The starting design was a 66-residue minibinder of three helices, modelled against lysozyme g from Euteleostomi.

Target sequence: MIKLGQKWGALTGGSWQVWLMLFVCFFPCEANNYGNVMNIDTTGASKATAKQDKLKEGGKLASRKMAETDSARMEKYKDIIVKVGKAKNIDPAVIAAIISRETRAGGVRLTKGWGDHGNGFGLMQVDKRSHTPVGAWDSEEHISQGTQILIDMITSIRKNFPRWTLDQQLKGGISAYNAGVGNVRTYNKMDVGTTGGDYANDVVARAQWYKDNGY

Starting binder sequence: SAAERAMRRFRPLFLEFIREMKATGGRDPEVFEYYARKVWEFIYRNFSQSQMAAVRALAVSLIRAA

Predicted complex (target, then binder):
């Protein structure tokens, strides 16, 4: 785009209005391909999830509080998260929110990078039963792998529910990241069967906080 | 709504681009490159494909009003 913009100036003879009208025609083809997390309806964290931080109530405020609590640890990974999001055309705030939900940005206890039962690897808890983990537990390669798994879930949801909006398909893909594509059967009950019964709702609320806070 | 907040932030950024393009007559490639990158990245970060018709319509209306 930047290189094409220089050629446009030469081609048009420098008329500023013509330049800008042509630029508007070429607004990003590579804009965020997986919906706008800020438009997604969310009920936030369940009470069970909120109890991890001893919060008295669930809901969107609990999700945002937990995202905020994780933000200092998340700063170590922010450049990687933004880079992976740009490379894969997905909102970095969603990546951050999954890292917050899965491992509290590394605040949970991992044994050589592995989760409680040895089935989840790294910051994004890549499931070894479905995938061969790559890279160190907190590396760009790991975060790229987890993000690609999320994209594959969104793509599968899009295929199964082509009449859902892009935003709805993003929410469904987030739910599928936790409980699999087969668990997503209706929009309103997609989180029934997820960990805490709230996975996509909680992650969306956390992502909205990260989006408003620099991601 | 988040869409409304993003549009409120987009408008002054795009108006600044218009102002600098008018001031240079569209003949300064560094001004164009600087603002095109800023606007492109803002759109990339803040809008989905389903919102692009509205974003383009706003941009066109601002150009025509200038």
């Amino acid at each position: 785009m930047i290189k094409l913009g220089q050629k446009w100036g030469a081609l048009t003879g420098g008329s500023w209005q013509v330049w800008l009208m042509l630029f508007v025609c070429f607004f990003p083809c590579e804009a965020n391909n997986y919906g706008n997390v800020m438009n997604i309806d969310t009920t936030g964290a369940s009470k069970a999830t909120a109890k991890q931080d001893k919060l008295k109530e669930g809901g969107k405020l609990a999700s945002r509080k937990m995202a905020e609590t994780d933000s200092a640890r998340m700063e170590k990974y922010k450049d990687i998260i933004v880079k992976v999001g740009k490379a894969k055309n997905i909102d970095p705030a969603v990546i951050a929110a999954i890292i917050s939900r899965e491992t509290r940005a590394g605040g949970v206890r991992l044994t050589k990078g592995w989760g409680d039962h040895g089935n989840g690897f790294g910051l994004m808890q890549v499931d070894k039963r479905s995938h061969t983990p790559v890279g160190a537990w907190d590396s760009e390669e790991h975060i790229s792998q987890g993000t690609q798994i999320l994209i594959d879930m969104i793509t599968s949801i899009r295929k199964n529910f082509p009449r859902w909006t892009l935003d709805q398909q993003l929410k469904g893909g987030i739910s599928a990241y936790n409980a699999g594509v087969g668990n997503v059967r209706t929009y309103n009950k997609m989180d029934v069967g997820t960990t805490g019964g709230d996975y996509a709702n909680d992650v969306v609320a956390r992502a909205q906080w990260y989006k408003d806070n620099g991601y | 709504s988040a869409a409304e907040r993003a549009m409120r932030r987009f408008r002054p950024l795009f108006l600044e681009f218009i102002r600098e393009m008018k001031a240079t007559g569209g003949r300064d490639p560094e001004v164009f490159e600087y603002y095109a990158r800023k606007v492109w990245e803002f759109i990339y970060r803040n809008f989905s494909q389903s919102q692009m018709a509205a974003v383009r319509a706003l941009a066109v209306s601002l150009i025509r009003a200038a």

All three binder helices lay against a greasy stretch near the target's N-terminus, covering Trp16, Trp19, Leu20, Met21, Phe23, Val24 and Phe27. The end of helix 2 and the following loop reached a more polar area around the target's Asn36, Lys86 and Asn89. Every structure and outcome here was computed, with each mutant judged by a score for its predicted interface and never by experiment. Mutants were made from, and compared with, the best design so far, called the parent.

The first mutant was A2M/G26H. The binder's Ala2, in helix 1, rested against the target's Met38, while its loop residue Gly26 grazed the target's Gly14, Trp16 and Trp19. The predicted effect was neutral, and the parent was kept. Neither larger side chain found a lasting partner, so the added bulk apparently buried nothing useful.

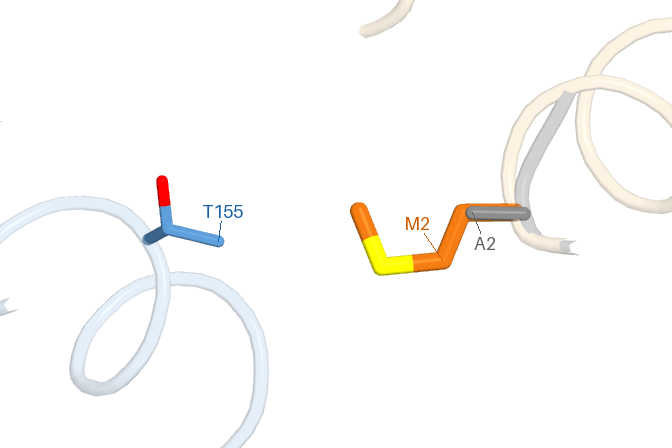
A2M near the target's Thr155, with the old binder laid onto the new pose; the old side chain is gray, the new one orange and the target blue. In every panel, a dashed line is a polar contact in that particular model; the text follows the consensus of the predictions, so the two can differ.

R5Q/Y44F altered the binder's Arg5, which formed a salt bridge from helix 1 to the target's Asp212, and its Tyr44, which touched the target's Ala31 and Lys86 from helix 2 and hydrogen-bonded to Asn89. The mutant scored about level with the parent and was set aside. Gln5 lost the bridge, while Phe44 settled among the target's Asn32, Lys86, Asn89 and Pro92. Either both changes mattered little or they offset each other.

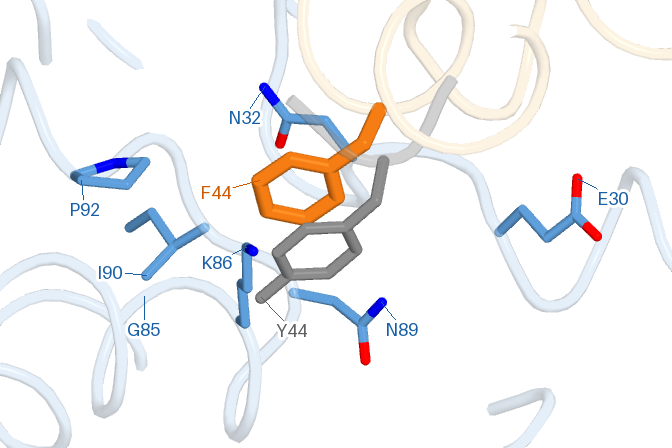
Y44F among the target's Asn32, Lys86, Asn89 and Pro92.

In W40K/Q51E, the binder's Trp40 in helix 2 had lain against the target's Phe23 and Pro28, and its Gln51 in helix 3 had hydrogen-bonded to the target's Asn36. The predicted effect was positive, making this the new parent. Lys40 met the target's Phe23 and Glu30, a setting suited to a greasy stem with a positive tip. Glu51 bonded to the target's Asn36 and Asn39, despite the like charge of Asp167 nearby, and the binder's Phe14 now reached the target's Phe27. Either change could have supplied the gain.

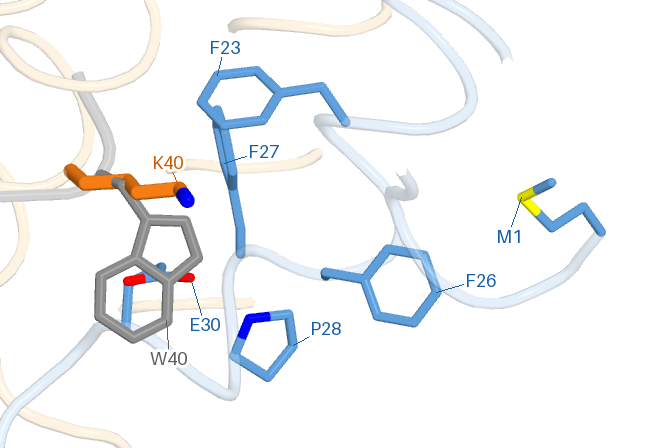
W40K beside the target's Phe23, Pro28 and Glu30.

K22Y/D28Y introduced two tyrosines, at the binder's Lys22, which leaned on the target's Trp16 from helix 1, and at its Asp28, a loop residue with no regular partner. By the score the mutant was far inferior, and it was discarded. It could not be placed reliably on the target. A rigid ring may fit beside that tryptophan less easily than a flexible lysine, although the loop change could also have been responsible.

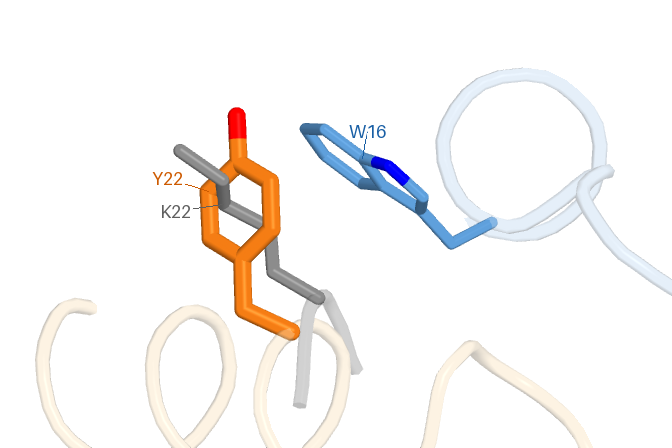
K22Y by the target's Trp16, laid onto the parent's pose.

I43L/A59R changed two binder residues flanking the target's Phe27. Ile43 in helix 2 also touched the target's Glu30 and Ala31, and Ala59 in helix 3 also touched its Val24. The predicted effect was strongly negative, with no trustworthy complex. Arginine plausibly forced bulk and charge into a tight, greasy space, though leucine's different branching may have contributed.

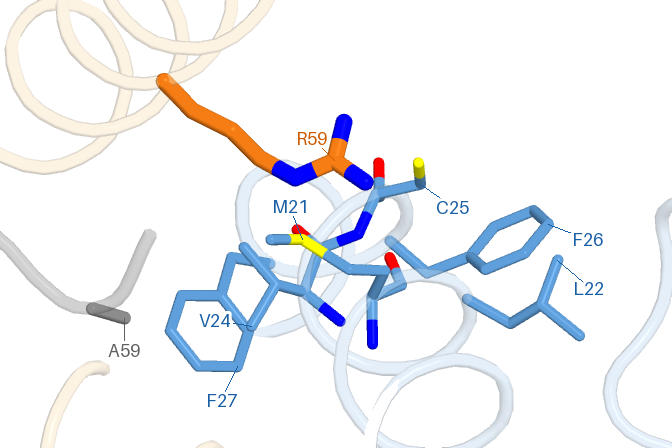
A59R near the target's Val24 and Phe27, laid onto the parent's pose.

A3L/K22Y paired a change at the binder's Ala3, which only brushed the target's Asn39 from helix 1, with tyrosine again replacing the lysine beside the target's Trp16. This mutant proved far inferior by the score, and its position on the target was uncertain. Two large losses now shared K22Y, which cast suspicion on it, although it was never tested alone.

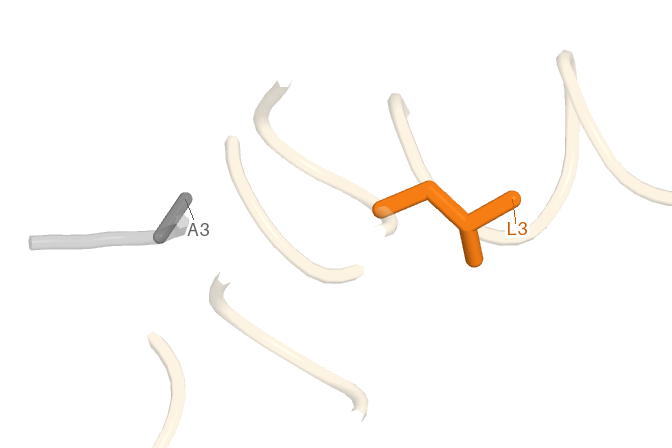
A3L, laid onto the parent's pose, with no target residue close enough to draw.

F10L/A59L returned to the target's Phe27, which was touched by both the binder's Phe10 in helix 1 and its Ala59. The predicted effect was sharply negative, and no dependable binding mode emerged. Position 10 had given up an aromatic ring while position 59 had grown. Since both arginine and leucine at 59 accompanied large losses, limited room there was a reasonable, though unproven, explanation.

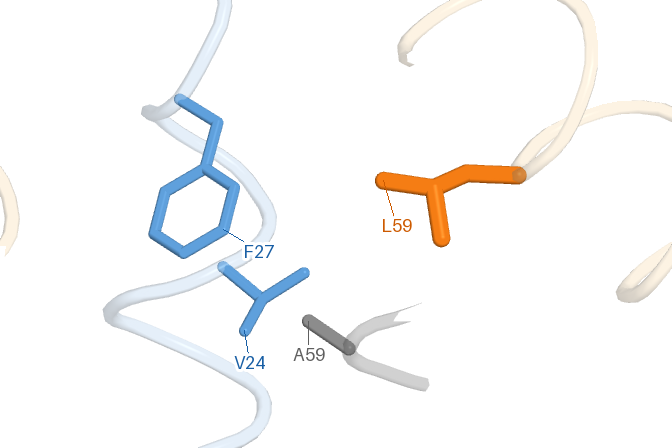
A59L against the target's Val24 and Phe27, laid onto the parent's pose.

A36S/K40L altered two helix 2 residues of the binder, Ala36 against the target's Phe23 and Lys40 against its Phe23 and Glu30. The score was essentially unchanged, so the parent stayed. Serine and leucine kept the same partners as their predecessors. This suggested that a positive charge at position 40 was dispensable and that an aliphatic chain could serve.

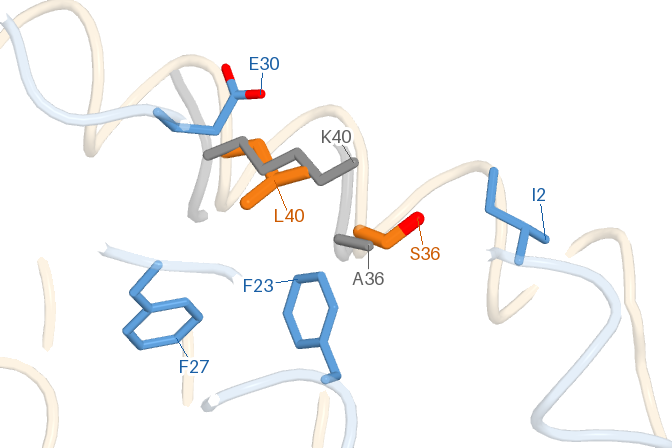
K40L and A36S with the target's Phe23 and Glu30.

G26N/D28E revisited the binder's first loop, where Gly26 skimmed the target's Trp16 and Trp19 and Asp28 had no consistent contact. The predicted effect was negligible, and neither change was retained. Asn26 reached the target's Gly14 and Trp19, while Glu28 remained unengaged. Extra contact at this rim seemed to count for little.

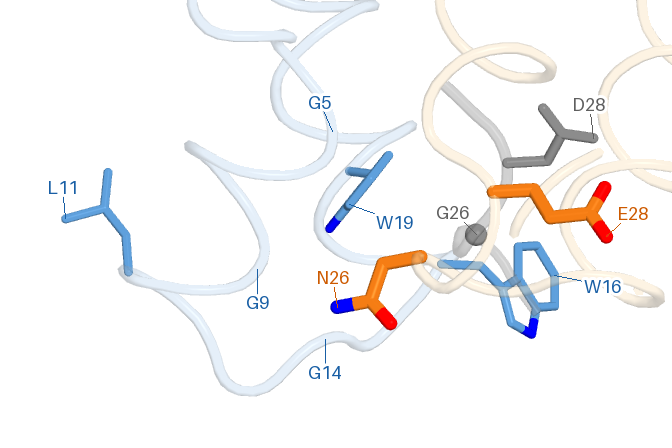
G26N and D28E near the target's Gly14, Trp16 and Trp19.

F47L was a single change in the binder's second loop, where Phe47 hydrogen-bonded through its backbone to the target's Asn32. The mutant was inferior by the score, and its placement was unreliable. Leucine offers the same backbone groups, so the contacts did not explain the loss. The ring may have held the loop in shape.

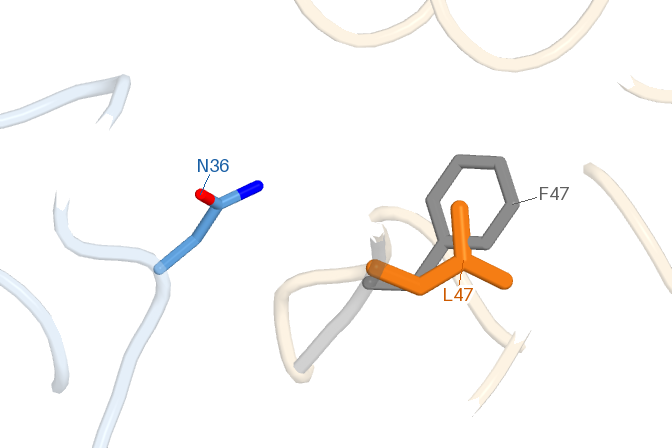
F47L near the target's Asn36, laid onto the parent's pose.

A2W/Q49Y placed aromatics at the binder's Ala2, next to the target's Met38, and at its Gln49, which hydrogen-bonded from the start of helix 3 to the backbones of the target's Pro28 and Asn32. The predicted effect was positive, and the mutant became the parent. Trp2 stayed on Met38, and Tyr49 lay against Pro28 while preserving the backbone bond to Asn32. The binder's Glu51 lost its bond to the target's Asn36. Broad rings over methionine and proline probably buried more nonpolar surface, but their shares could not be separated.

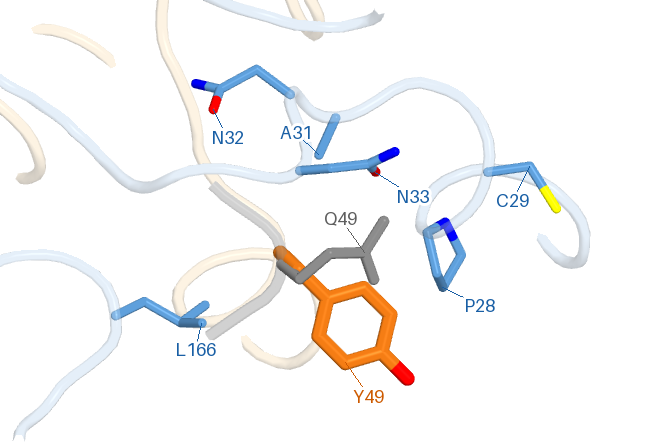
Q49Y beside the target's Pro28 and Asn32.

F32W/V60I enlarged the binder's Phe32, in helix 2 against the target's Phe23, and its Val60, in helix 3 against the target's Met21. The result was far inferior by the score, with no credible docking arrangement. Both changes preserved nonpolar character, so crowding at one or both sites was the likelier cause.

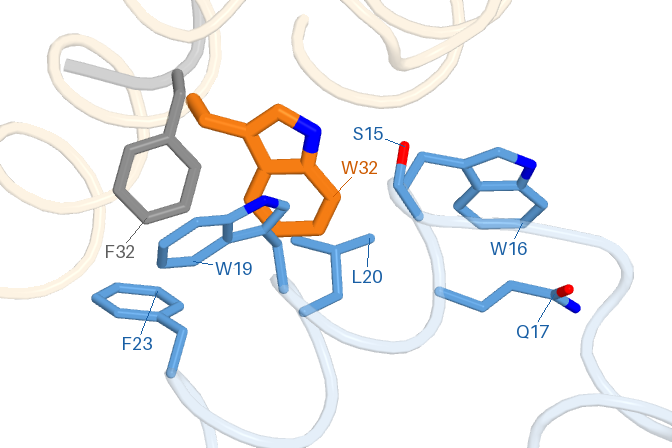
F32W near the target's Trp19 and Phe23, laid onto the parent's pose.

F32L/Y44F shrank the binder's Phe32, still against the target's Phe23, and removed the hydroxyl of its Tyr44. That tyrosine now touched the target's Asn32 and Lys86 and hydrogen-bonded to the backbone at Lys86 and Ile90. The predicted effect was strongly positive, and both changes were carried forward. Leu32 contacted the target's Trp19, as did the binder's Phe17, while Phe44 nestled among the target's Asn32, Gly85, Lys86, Asn89 and Pro92. Smaller side chains may have let helix 2 seat more closely. Y44F had brought no net gain alongside R5Q, but the different partner change and parent prevented crediting F32L alone.

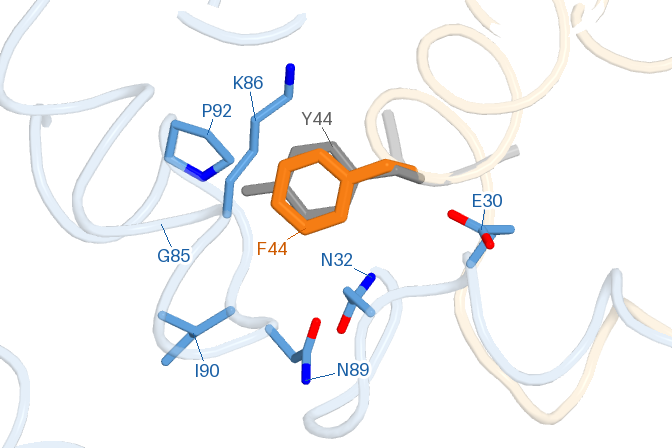
Y44F among the target's Asn32, Gly85, Lys86, Asn89 and Pro92.

A36S was next made by itself, at the binder alanine facing the target's Phe23. It left the design far inferior by the score and without a convincing fit to the target. The same serine had been tolerated with K40L in an earlier parent, so its cost depended on context. Perhaps the repacking around the binder's Leu32 had left less tolerance for a hydroxyl beside the target's ring.

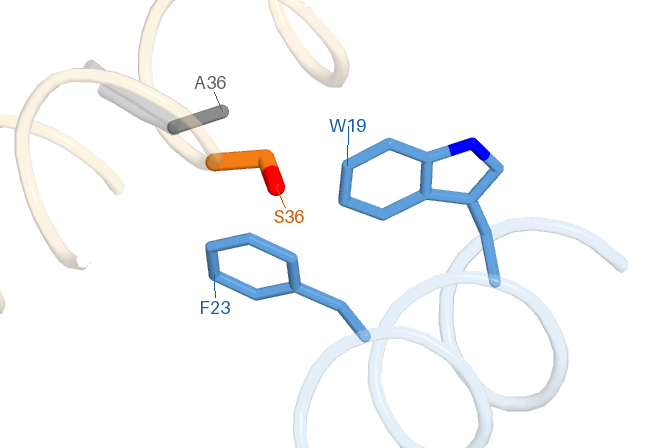
A36S by the target's Trp19 and Phe23, laid onto the parent's pose.

F10M/V55M put methionine at the binder's Phe10 and at its Val55 in helix 3, both in contact with the target's Phe27. Here the predicted effect was heavily negative, and the complex could not be modelled with confidence. Flexible chains may have made a poorer socket than a ring and a compact valine. Both replacements of Phe10 had now accompanied large losses, though neither in isolation.

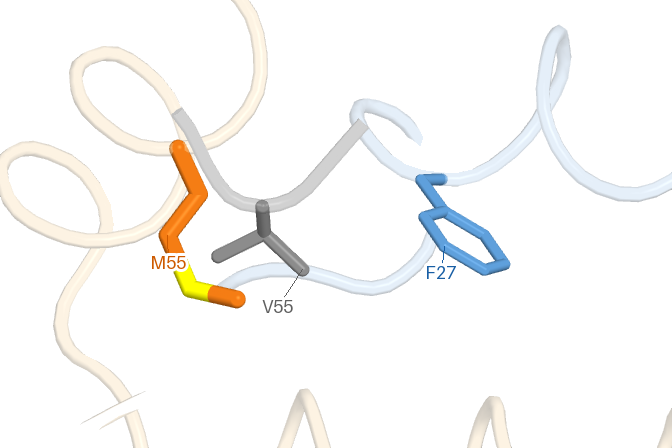
V55M beside the target's Phe27, laid onto the parent's pose.

A53P changed the binder's Ala53, early in helix 3, which had no persistent contact with the target. The mutant was superior by the score and replaced the parent. Pro53 did not engage the target either, so contacts offered no explanation. Proline restricts the backbone and may have favorably set the start of the helix.

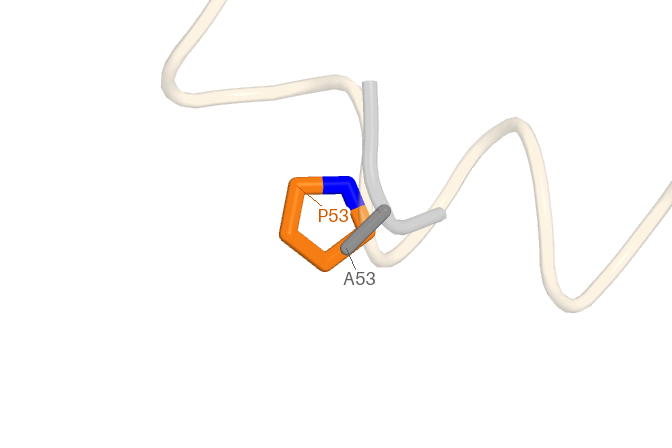
A53P, with no target residue close enough to draw.

F17Q/I43V altered the binder's Phe17, which spanned the target's Trp19, Leu20 and Phe23 from helix 1, and its Ile43, against the target's Phe27, Glu30 and Ala31. The predicted effect was strongly negative, leaving the binding geometry undetermined. A polar amide on a greasy patch and a shortened side chain beside Phe27 could each have weakened the packing.

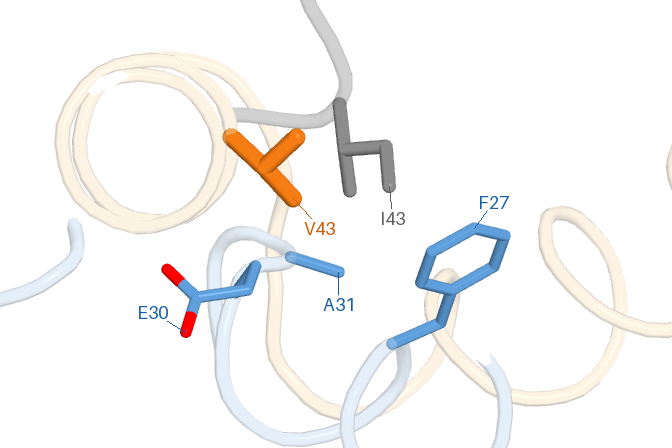
I43V by the target's Phe27, Glu30 and Ala31, laid onto the parent's pose.

W2L/F17L replaced two binder aromatics, Trp2 against the target's Met38 and Lys211, and Phe17 against its Trp19, Leu20 and Phe23. By the score this was far inferior, and the parent stood. Leu2 kept Met38 but lost Lys211, while Leu17 kept Leu20 and Phe23 but lost Trp19. Although the binder's Phe14 gained the target's Val24, leucine apparently lacked the necessary reach at one or both sites.

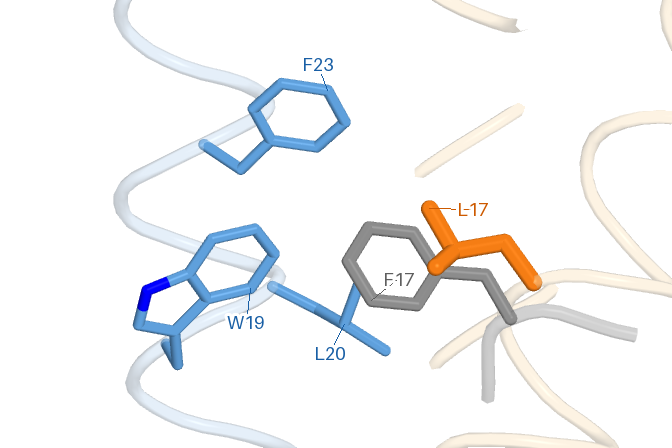
F17L with the target's Trp19, Leu20 and Phe23.

The best design overall was therefore the A53P mutant, which carried A2W/F32L/W40K/Y44F/Q49Y/Q51E/A53P relative to the start. It was far superior to the starting design by the score, and its interface was predicted with confidence.

Final binder sequence: SWAERAMRRFRPLFLEFIREMKATGGRDPEVLEYYARKVKEFIFRNFSYSEMPAVRALAVSLIRAA

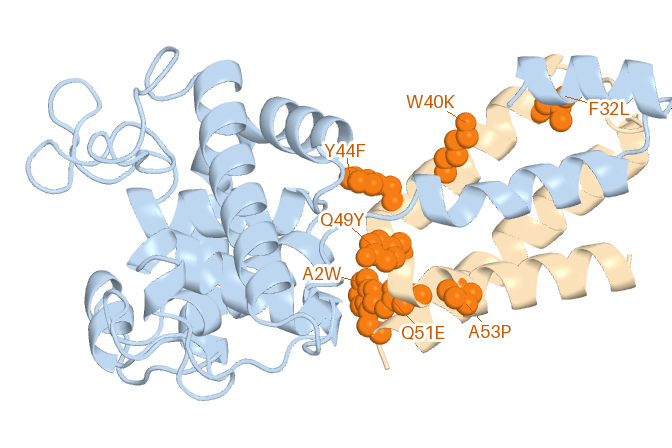
The final complex, with the target pale blue, the binder pale orange and the changed side chains as orange spheres.

For this target, the predictions favored a closely fitted nonpolar core. The target's Phe27 was enclosed by the binder's Phe10, Phe14, Ile43, Val55 and small Ala59, while its Trp19 and Phe23 were covered by the binder's aromatic Phe17, compact Leu32 and small Ala36. Lysine or leucine served at binder position 40. At the edges, the favored design offered tryptophan at 2 for the target's Met38 and Lys211, phenylalanine at 44 for the pocket around its Lys86, and glutamate at 51 for its Asn36 and Asn39. Phe47, Tyr49 and Pro53 were preferred in and after the binder's second loop, where backbone bonds held the target's Asn32.

The predictions argued against leucine at binder position 47 and, in the later interface, serine at 36. Less certainly, because the changes came in pairs, they disfavored enlarging positions 32, 55, 59 or 60, removing the rings at 2, 10 or 17, reshaping Ile43, and placing tyrosine at 22.